# Mutating a nanobody against a VRR-NUC domain-containing protein

The starting design was a 123-residue nanobody (VHH) that sat across a strand and the neighbouring helices of its target, a VRR-NUC domain-containing protein. All structures and binding outcomes here were computed predictions, and none was measured in an experiment.

Target sequence: MTLEQKIQNDIMVAMARHGCTVFRSNAGTVQTKFGTVIKLAPKGWPDITGFRHSDGKIILIEVKNETGKLRKDQIKFQKFIENKPVLYGVCRSVEDAIGLIESN

Starting nanobody: QVQLQESGGGLVQAGDSLRLSCAASGRTSNIFAMGWFRQAPGKEREFVAASIFRNFYADSVKGRFTISRNNAKNTVYLQMNSLKPEDTAVYYCVASVYYDMRAAYDEEYYNYWGQGTQVTVSS

Predicted starting complex, target first:
């Protein structure tokens, strides 16, 4: 398990304990063993998706380790979402994620 | 679509205190971070302090400057104590609509910049 995967797992546990329902989101496409192509979330979509129970606010969390940088498609997504009424953040720890859901 | 208005600058003597204020107006609901940069004559602009979920300070001001926010008023404050001549600069209020604690020190993180307020500290 990479450090980033551990951070993601810890964030998801913490979100569930802080009045949120969250799930891991995957972007791109997958091909089944029968050859069918399934389209997942668009490129740049964050690692964690969910909602806050108190008001239904959508939560989108891009997970990075301490030194991780956004890829080009993630920067494009960030600019796309900046004026939408959702909680989007880059989180590098459980503390970051808790701060995001408590910020508004 | 966010406007930042600084106030509280001026001329003071070394050892004095000043409190800077910055009020945000416009579409303020998406602001995650507010803070301060400064630029002395002939020098590059440098980070001073920021408030996101936590507060961040440049090493040169730790223990002397305190940042605080009133989110209901969309206002950030910088309490500047024990001022030194080297604190002389134009102080710029900054704000960001992005949530990333690591980016607090980075000029490019901040979407909105005020026009600046002059602080002059004489010896």
């Amino acid at each position: 398990m990479t450090l980033e995967q551990k951070i993601q797992n810890d964030i998801m546990v913490a979100m569930a304990r802080h009045g949120c329902t969250v799930f891991r989101s995957n972007a791109g496409t997958v091909q089944t063993k029968f050859g069918t192509v399934i389209k997942l979330a668009p490129k740049g979509w964050p690692d964690i998706t969910g909602f806050r129970h108190s008001d239904g606010k959508i939560i989108l969390i891009e997970v990075k380790n301490e030194t991780g940088k956004l890829r080009k498609d993630q920067i494009k997504f960030q600019k796309f979402i900046e004026n939408k009424p959702v909680l989007y953040g880059v989180c590098r720890s459980v503390e970051d994620a808790i701060g995001l859901i408590e910020s508004n | 679509q966010v406007q930042l208005q600084e106030s509280g600058g001026g001329l003071v003597q070394a050892g004095d205190s000043l409190r800077l204020s910055c009020a945000a107006s416009g579409r303020t609901s998406n602001i995650f971070a507010m803070g301060w940069f400064r630029q002395a004559p002939g020098k590059e602009r440098e980070f001073v302090a920021a408030s996101i979920f936590r507060n961040f300070y440049a090493d040169s001001v730790k223990g002397r400057f305190t940042i605080s926010r009133n989110n209901a008023k969309n206002t950030v404050y910088l309490q500047m104590n024990s001022l030194k001549p080297e604190d002389t600069a134009v102080y710029y209020c900054v704000a960001s609509v992005y949530y990333d604690m690591r980016a607090a020190y980075d000029e490019e993180y901040y979407n909105y910049w005020g026009q600046g307020t002059q602080v002059t500290v004489s010896s």

Numbering runs sequentially along each chain, without an antibody scheme.

CDR3 made most of the contacts. Its Y99 lay against target G89 and C91 in the strand and D96, G99 and L100 in a helix. It also paired backbone to backbone with target V90 and hydrogen-bonded to the backbone of D96 and L100. On one side, binder Y98 rested on target Q78 and E82, hydrogen-bonding to the latter. On the other, binder D100 touched target V90 and formed a salt bridge with R92, while binder M101 and R102 met target D96 and R92, respectively.

In CDR1, N30 hydrogen-bonded to the backbone of target E82, and F32 leaned on target L100 and S103. In CDR2, F53 covered target G99, and R54 formed a salt bridge with target E95.

Each round was made from, and compared with, the best design so far, called the working design.

## Round 1: R102Y

When the binder carried R102Y, its predicted affinity fell sharply. The CDR3 arginine had lain against target R92, whereas the tyrosine variant could not be placed reliably on the target. Separating two positive charges might sound helpful, but a stiff ring may have fitted this spot less well than a flexible chain. The starting design stayed.

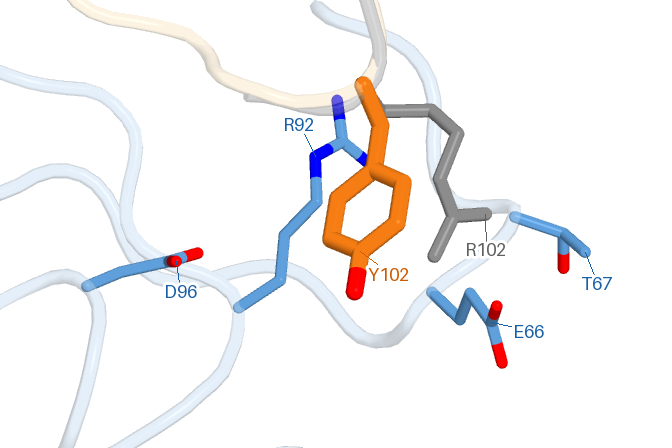
R102Y, with the old side chain in gray, the new one in orange, and target E66, T67, R92 and D96 in blue. In every panel, a dashed line is a polar contact in that particular model; the discussion ignores those that don't recur across predictions.

## Round 2: Y98R

Y98R probably improved binding, according to the prediction. This CDR3 position kept its contact with target Q78 and exchanged a hydrogen bond to E82 for a salt bridge. Arginine can lay its long stem along a helix while offering a positive tip to a carboxylate, which plausibly explained the gain. Y98R entered the working design.

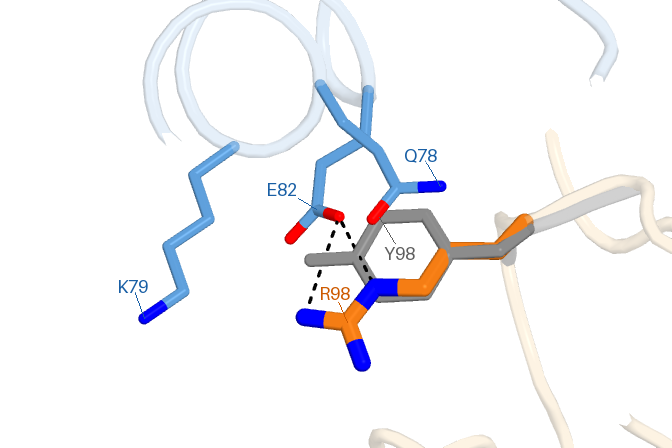
Y98R beside target Q78, K79 and E82.

## Round 3: M101K

The modelled complex bearing M101K was likely about as tight as that of the working design. The CDR3 methionine had only grazed target D96, while lysine lay against it and formed a salt bridge. Elsewhere, binder F53 gained contact with target D96, and binder Y99 lost contact with target C91. The cost of stripping water from both charges may have cancelled the benefit of pairing them. M101 was retained.

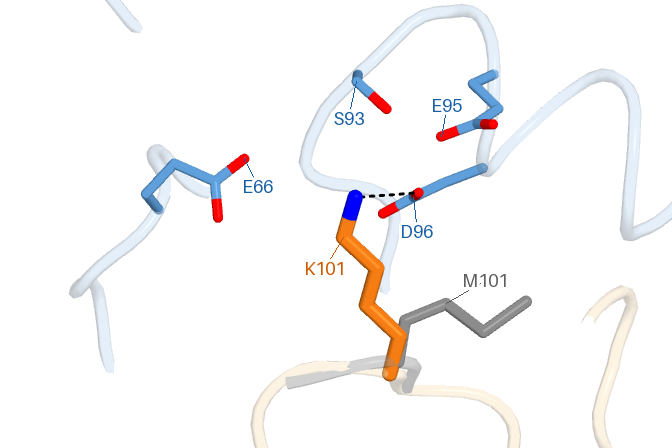
M101K with target E66, S93, E95 and D96.

## Round 4: Y99Q and D100A

Predicted binding under Y99Q and D100A was severely impaired. In CDR3, Y99 had spanned the target's strand and helix, and D100 had paired with target R92. With both the ring and the negative charge gone, no dependable binding arrangement emerged. This round could not divide the blame, and neither mutation was kept.

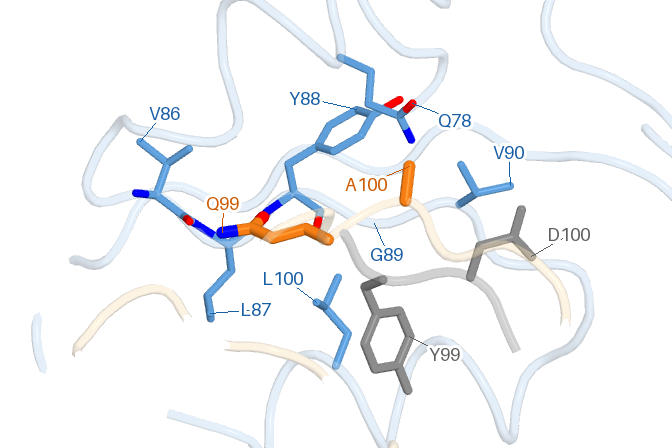
Y99Q and D100A laid onto the earlier design's pose, with target residues including Q78, G89, V90 and L100.

## Round 5: Y99I and M101F

The computed interface with Y99I and M101F was likely far worse than that of the working design. These CDR3 mutations replaced the extensively connected tyrosine and a methionine that merely brushed target D96, leaving the binder's placement uncertain. Isoleucine is hydrophobic but lacks tyrosine's reach and hydroxyl. That could explain the loss, although the new phenylalanine may also have contributed. Both were discarded.

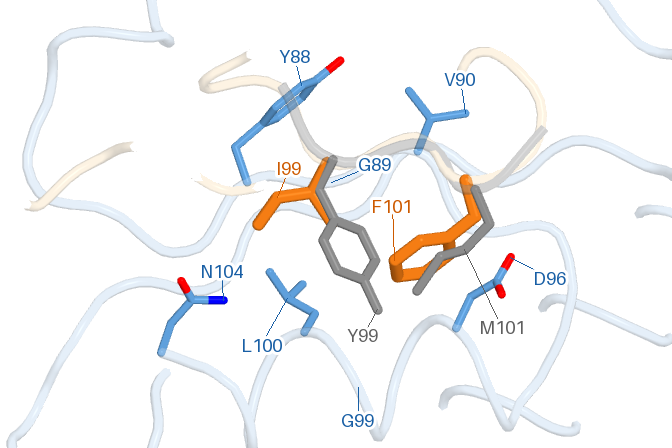
Y99I and M101F among target residues including G89, V90, D96 and L100.

## Round 6: V97A and Y99R

With V97A and Y99R, the binder was predicted to grip the target far worse. No trustworthy pose remained. In CDR3, alanine shortened a side chain that had touched target E82, while arginine brought a charge to the position facing target G89, G99 and L100. That largely nonpolar surface seemed a poor home for it, though the two effects were not separated. The working design was unchanged.

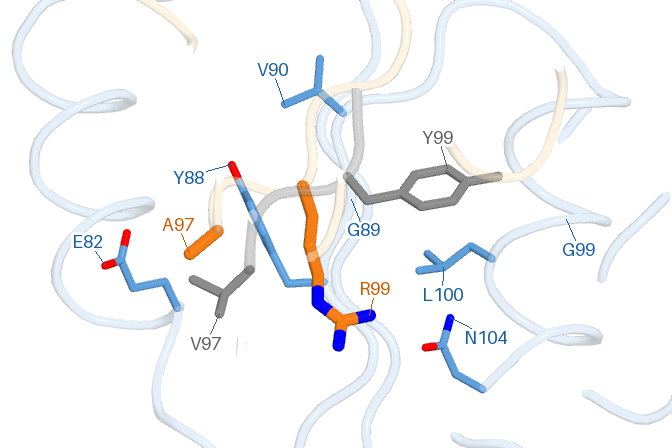
V97A and Y99R with target residues including E82, G89, G99 and L100.

## Round 7: F53G

Once the binder carried F53G, its predicted affinity fell. The CDR2 phenylalanine had rested on target E95 and G99, and glycine made no lasting contact. Because target G99 has no side chain, it leaves a stretch of helix that a ring can cover, and losing that cover probably mattered. A new salt bridge between binder R102 and target E66 did not make up the difference, so F53 stayed.

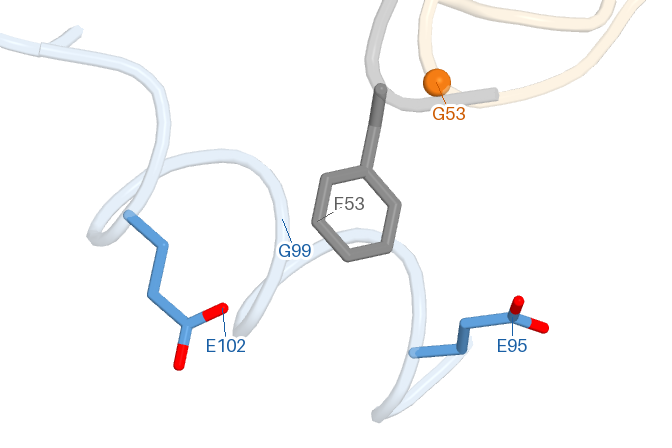
F53G opposite target E95, G99 and E102.

## Round 8: N30D and Y99K

N30D with Y99K probably impaired binding, and the predicted loss was large. N30 in CDR1 had made only glancing contact with target E82, N83 and K84, whereas Y99 in CDR3 had been closely engaged. The variant found no convincing position. Aspartate might have been repelled by target E82, and lysine could hardly reproduce a ring's packing, but the pair alone did not show which mattered. Neither was carried forward.

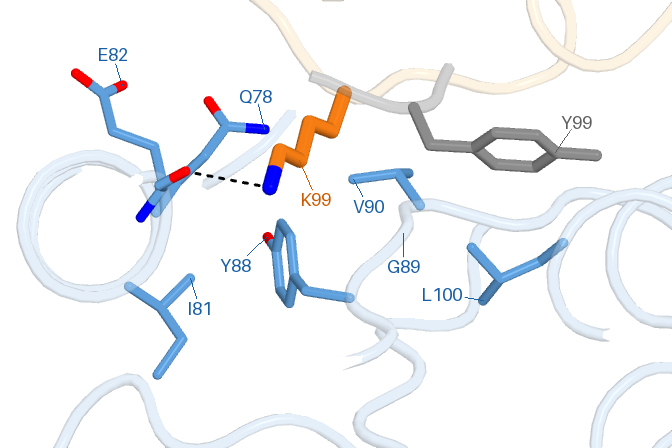
Y99K with target residues including E82, G89, V90 and L100.

## Round 9: D100Q

The modelled complex bearing D100Q was likely much looser than that of the working design. The CDR3 aspartate had touched target V90 and paired with R92, and the glutamine variant had no reliable pose. Glutamine is still polar, but longer and neutral, which suggested that the charge, the short reach or both were important here. D100 was retained.

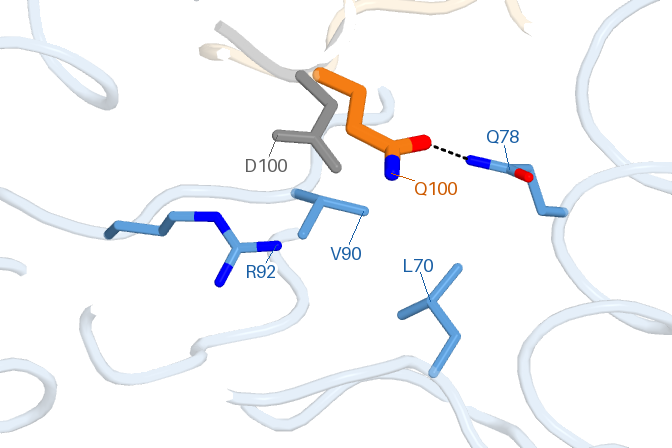
D100Q near target L70, Q78, V90 and R92.

## Round 10: Y99K

Computed binding under Y99K alone was greatly impaired. The tyrosine's network across the target's strand and helix gave way to an uncertain placement. This substitution was therefore enough to cause a loss like that in round 8, without N30D. A flexible, charged chain was presumably a poor replacement for a flat ring against the target's glycines and L100. It was rejected.

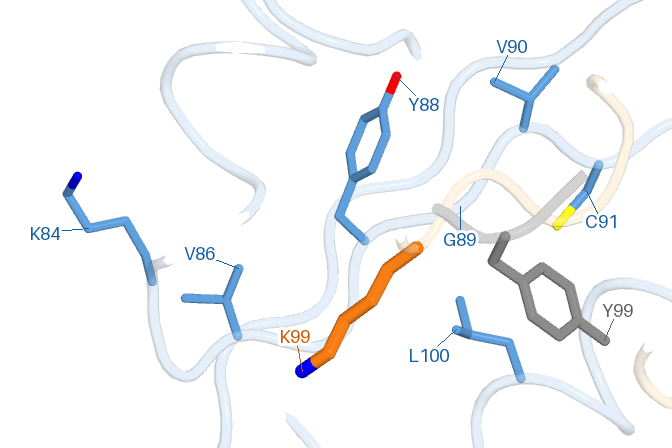
Y99K beside target residues including Y88, G89, V90, C91 and L100.

## Round 11: F53P and R98V

With F53P and R98V, the predicted interface was likely much poorer than the working design's. Proline removed the CDR2 ring that had covered target E95 and G99, and it may have distorted the loop. Valine in CDR3 could not form arginine's salt bridge with target E82. Either could have hurt, and there was no credible pose to inspect. Both were dropped.

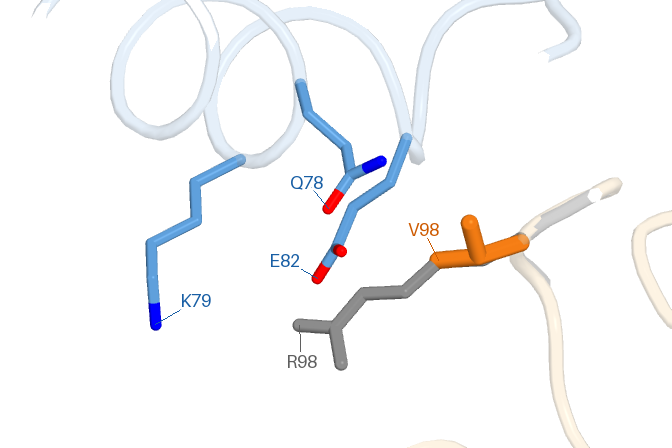
R98V with target Q78, K79 and E82.

## Round 12: D100W

With D100W, the binder was expected to hold the target far more weakly. A bulky, neutral ring system replaced the small CDR3 acid beside target V90 and R92, and the complex became ill defined. Tryptophan can stack on arginine, but this result and D100Q together suggested that the site preferred a compact negative partner. The aspartate stayed.

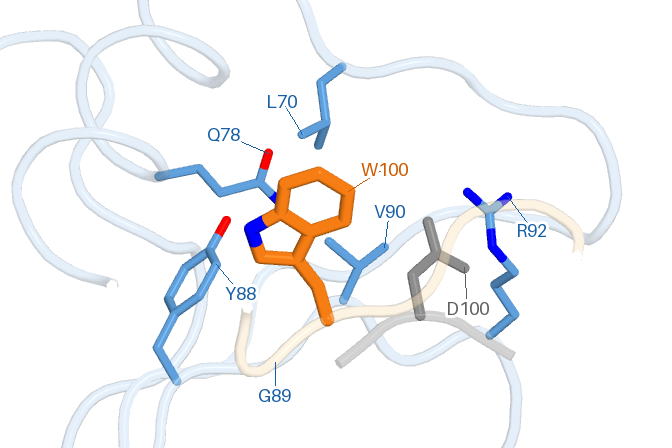
D100W laid onto the earlier design's pose, with target residues including L70, Q78, V90 and R92.

## Round 13: Y99V

When the binder carried Y99V, its computed affinity dropped steeply. The well-defined CDR3 contacts with the strand and helix were replaced by no clear binding mode. Since valine is uncharged, unwanted charge could not be the whole explanation at this position. The loss of tyrosine's size, flat shape and hydroxyl was a better fit to both the valine and lysine results. Y99 was kept.

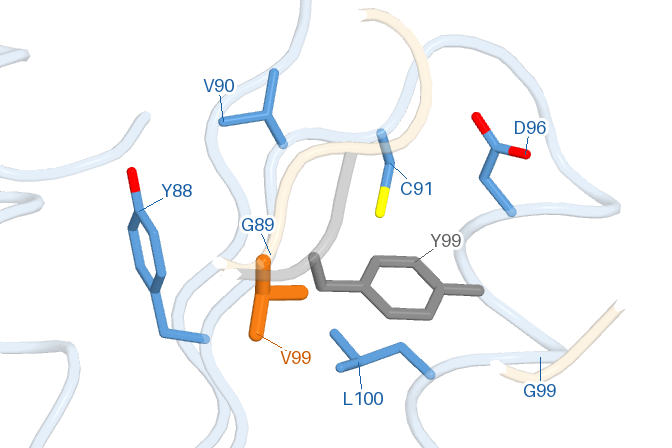
Y99V among target residues including G89, C91, D96, G99 and L100.

## Round 14: R102F

R102F probably weakened binding, going by the prediction. The CDR3 arginine had touched target R92 despite their like charges. Phenylalanine kept that contact, removed the repulsion and also reached target T67, so the contacts did not explain the loss. Alongside R102Y, the result hinted that a flexible or positive side chain suited this position better than an aromatic one. The mutation was not adopted.

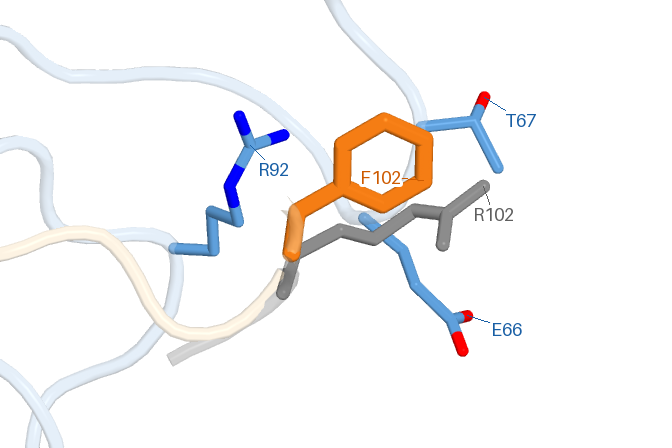
R102F beside target E66, T67 and R92.

## Round 15: N30H

The predicted complex bearing N30H was likely no tighter or looser than the working design's. In CDR1, asparagine had skimmed target E82, N83 and K84, while histidine settled against P85. This looked like a trade of one modest peripheral contact for another, and N30 remained.

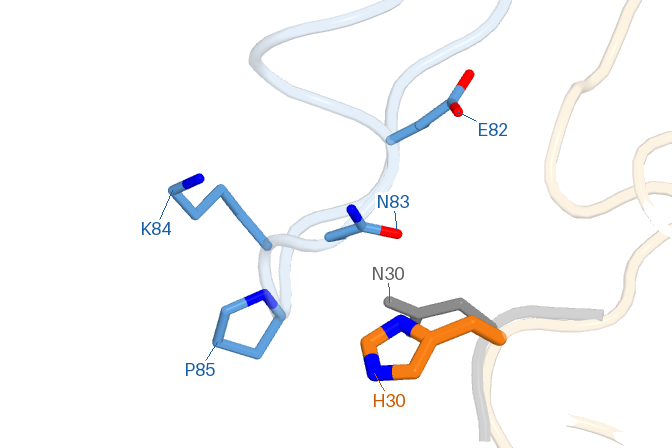
N30H near target E82, N83, K84 and P85.

## Round 16: F32Y

Predicted binding under F32Y was improved. The CDR1 phenylalanine had touched target L87, L100 and S103. Tyrosine kept the latter two contacts and added hydrogen bonds to the backbone of target V86 and Y88, while binder N30 regained its bond to the backbone of target E82. The added hydroxyl probably satisfied exposed backbone groups while the ring preserved most of the packing. F32Y joined Y98R in the working design.

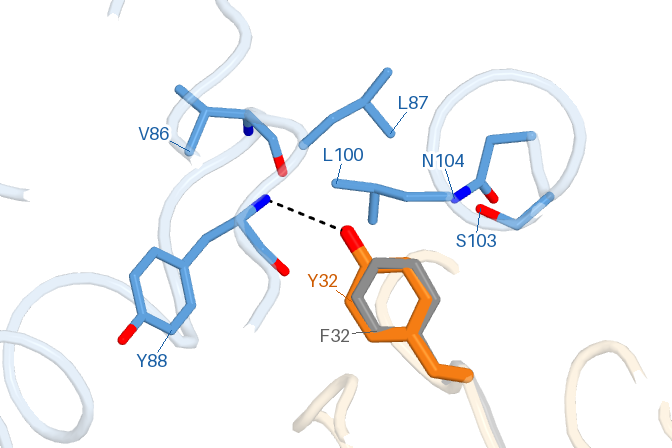
F32Y with target V86, L87, Y88, L100, S103 and N104.

## Round 17: Y32N and Y99H

The modelled interface with Y32N and Y99H was likely far worse than that of the working design. In CDR1, asparagine lost the tyrosine's packing and hydrogen bonds and only grazed target N104. In CDR3, histidine kept contact with target G89 and L100 and bonds to the backbone of V90 and D96. However, it lost the packing against target C91, D96 and G99 and the bond to L100.

Binder N30 also lost its hydrogen bond, although binder F53 gained contact with target E95 and D96. The two smaller side chains seemingly left too much surface uncovered, with neither isolated as the cause. Both tyrosines stayed.

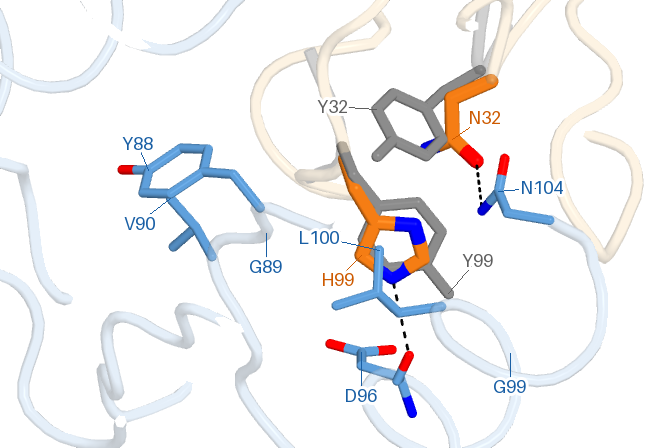
Y32N and Y99H with target residues including G89, V90, D96, L100 and N104.

## Round 18: F53Y and R102K

With F53Y and R102K, the binder was predicted to grip the target better. In CDR2, tyrosine kept the ring's contact with target G99, added contact with E95 and hydrogen-bonded to E102. In CDR3, lysine lay against target R92 as arginine had. The new hydrogen bond offered a plausible explanation, but neither mutation was tested alone, so the gain belonged to the pair. Both were carried forward.

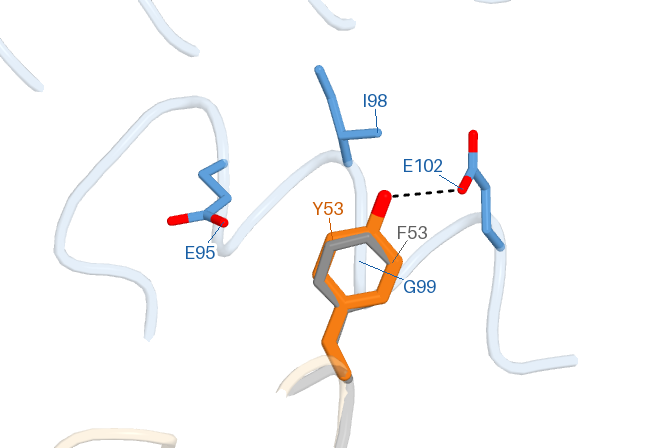
F53Y opposite target E95, I98, G99 and E102.

## The final design

The best design carried F32Y, F53Y, Y98R and R102K. Its predicted binding was far better than the starting design's, and its interface was modelled with confidence.

Final sequence: QVQLQESGGGLVQAGDSLRLSCAASGRTSNIYAMGWFRQAPGKEREFVAASIYRNFYADSVKGRFTISRNNAKNTVYLQMNSLKPEDTAVYYCVASVRYDMKAAYDEEYYNYWGQGTQVTVSS

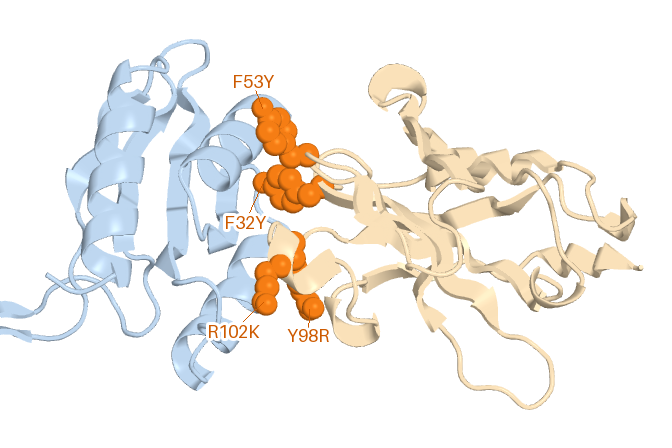
The whole final complex, with the target in pale blue, the binder in pale orange and the side chains that differ from the start as orange spheres.

## What this target wants from a binder

The predictions favored a CDR3 built around Y99 and D100, with the tyrosine spanning the target's strand and helix and the short acid pairing with target R92. Every variant that changed either fared far worse, including single mutations at each. Next to them, arginine at binder position 98 suited target E82 better than tyrosine did.

Around that core, the predictions favored rings that could also hydrogen-bond. Binder Y32 covered target L100 and S103 while reaching the backbone of Y88. Binder Y53 covered target E95 and G99 while reaching E102, although its benefit was seen only together with R102K. At binder position 102, a flexible, positive arginine or lysine was accepted. Binder positions 30 and 101 tolerated histidine and lysine, respectively, without a clear gain.

On these predictions, the things to avoid were replacing binder Y99 or D100, stripping the ring from position 53, and putting an aromatic residue at position 102.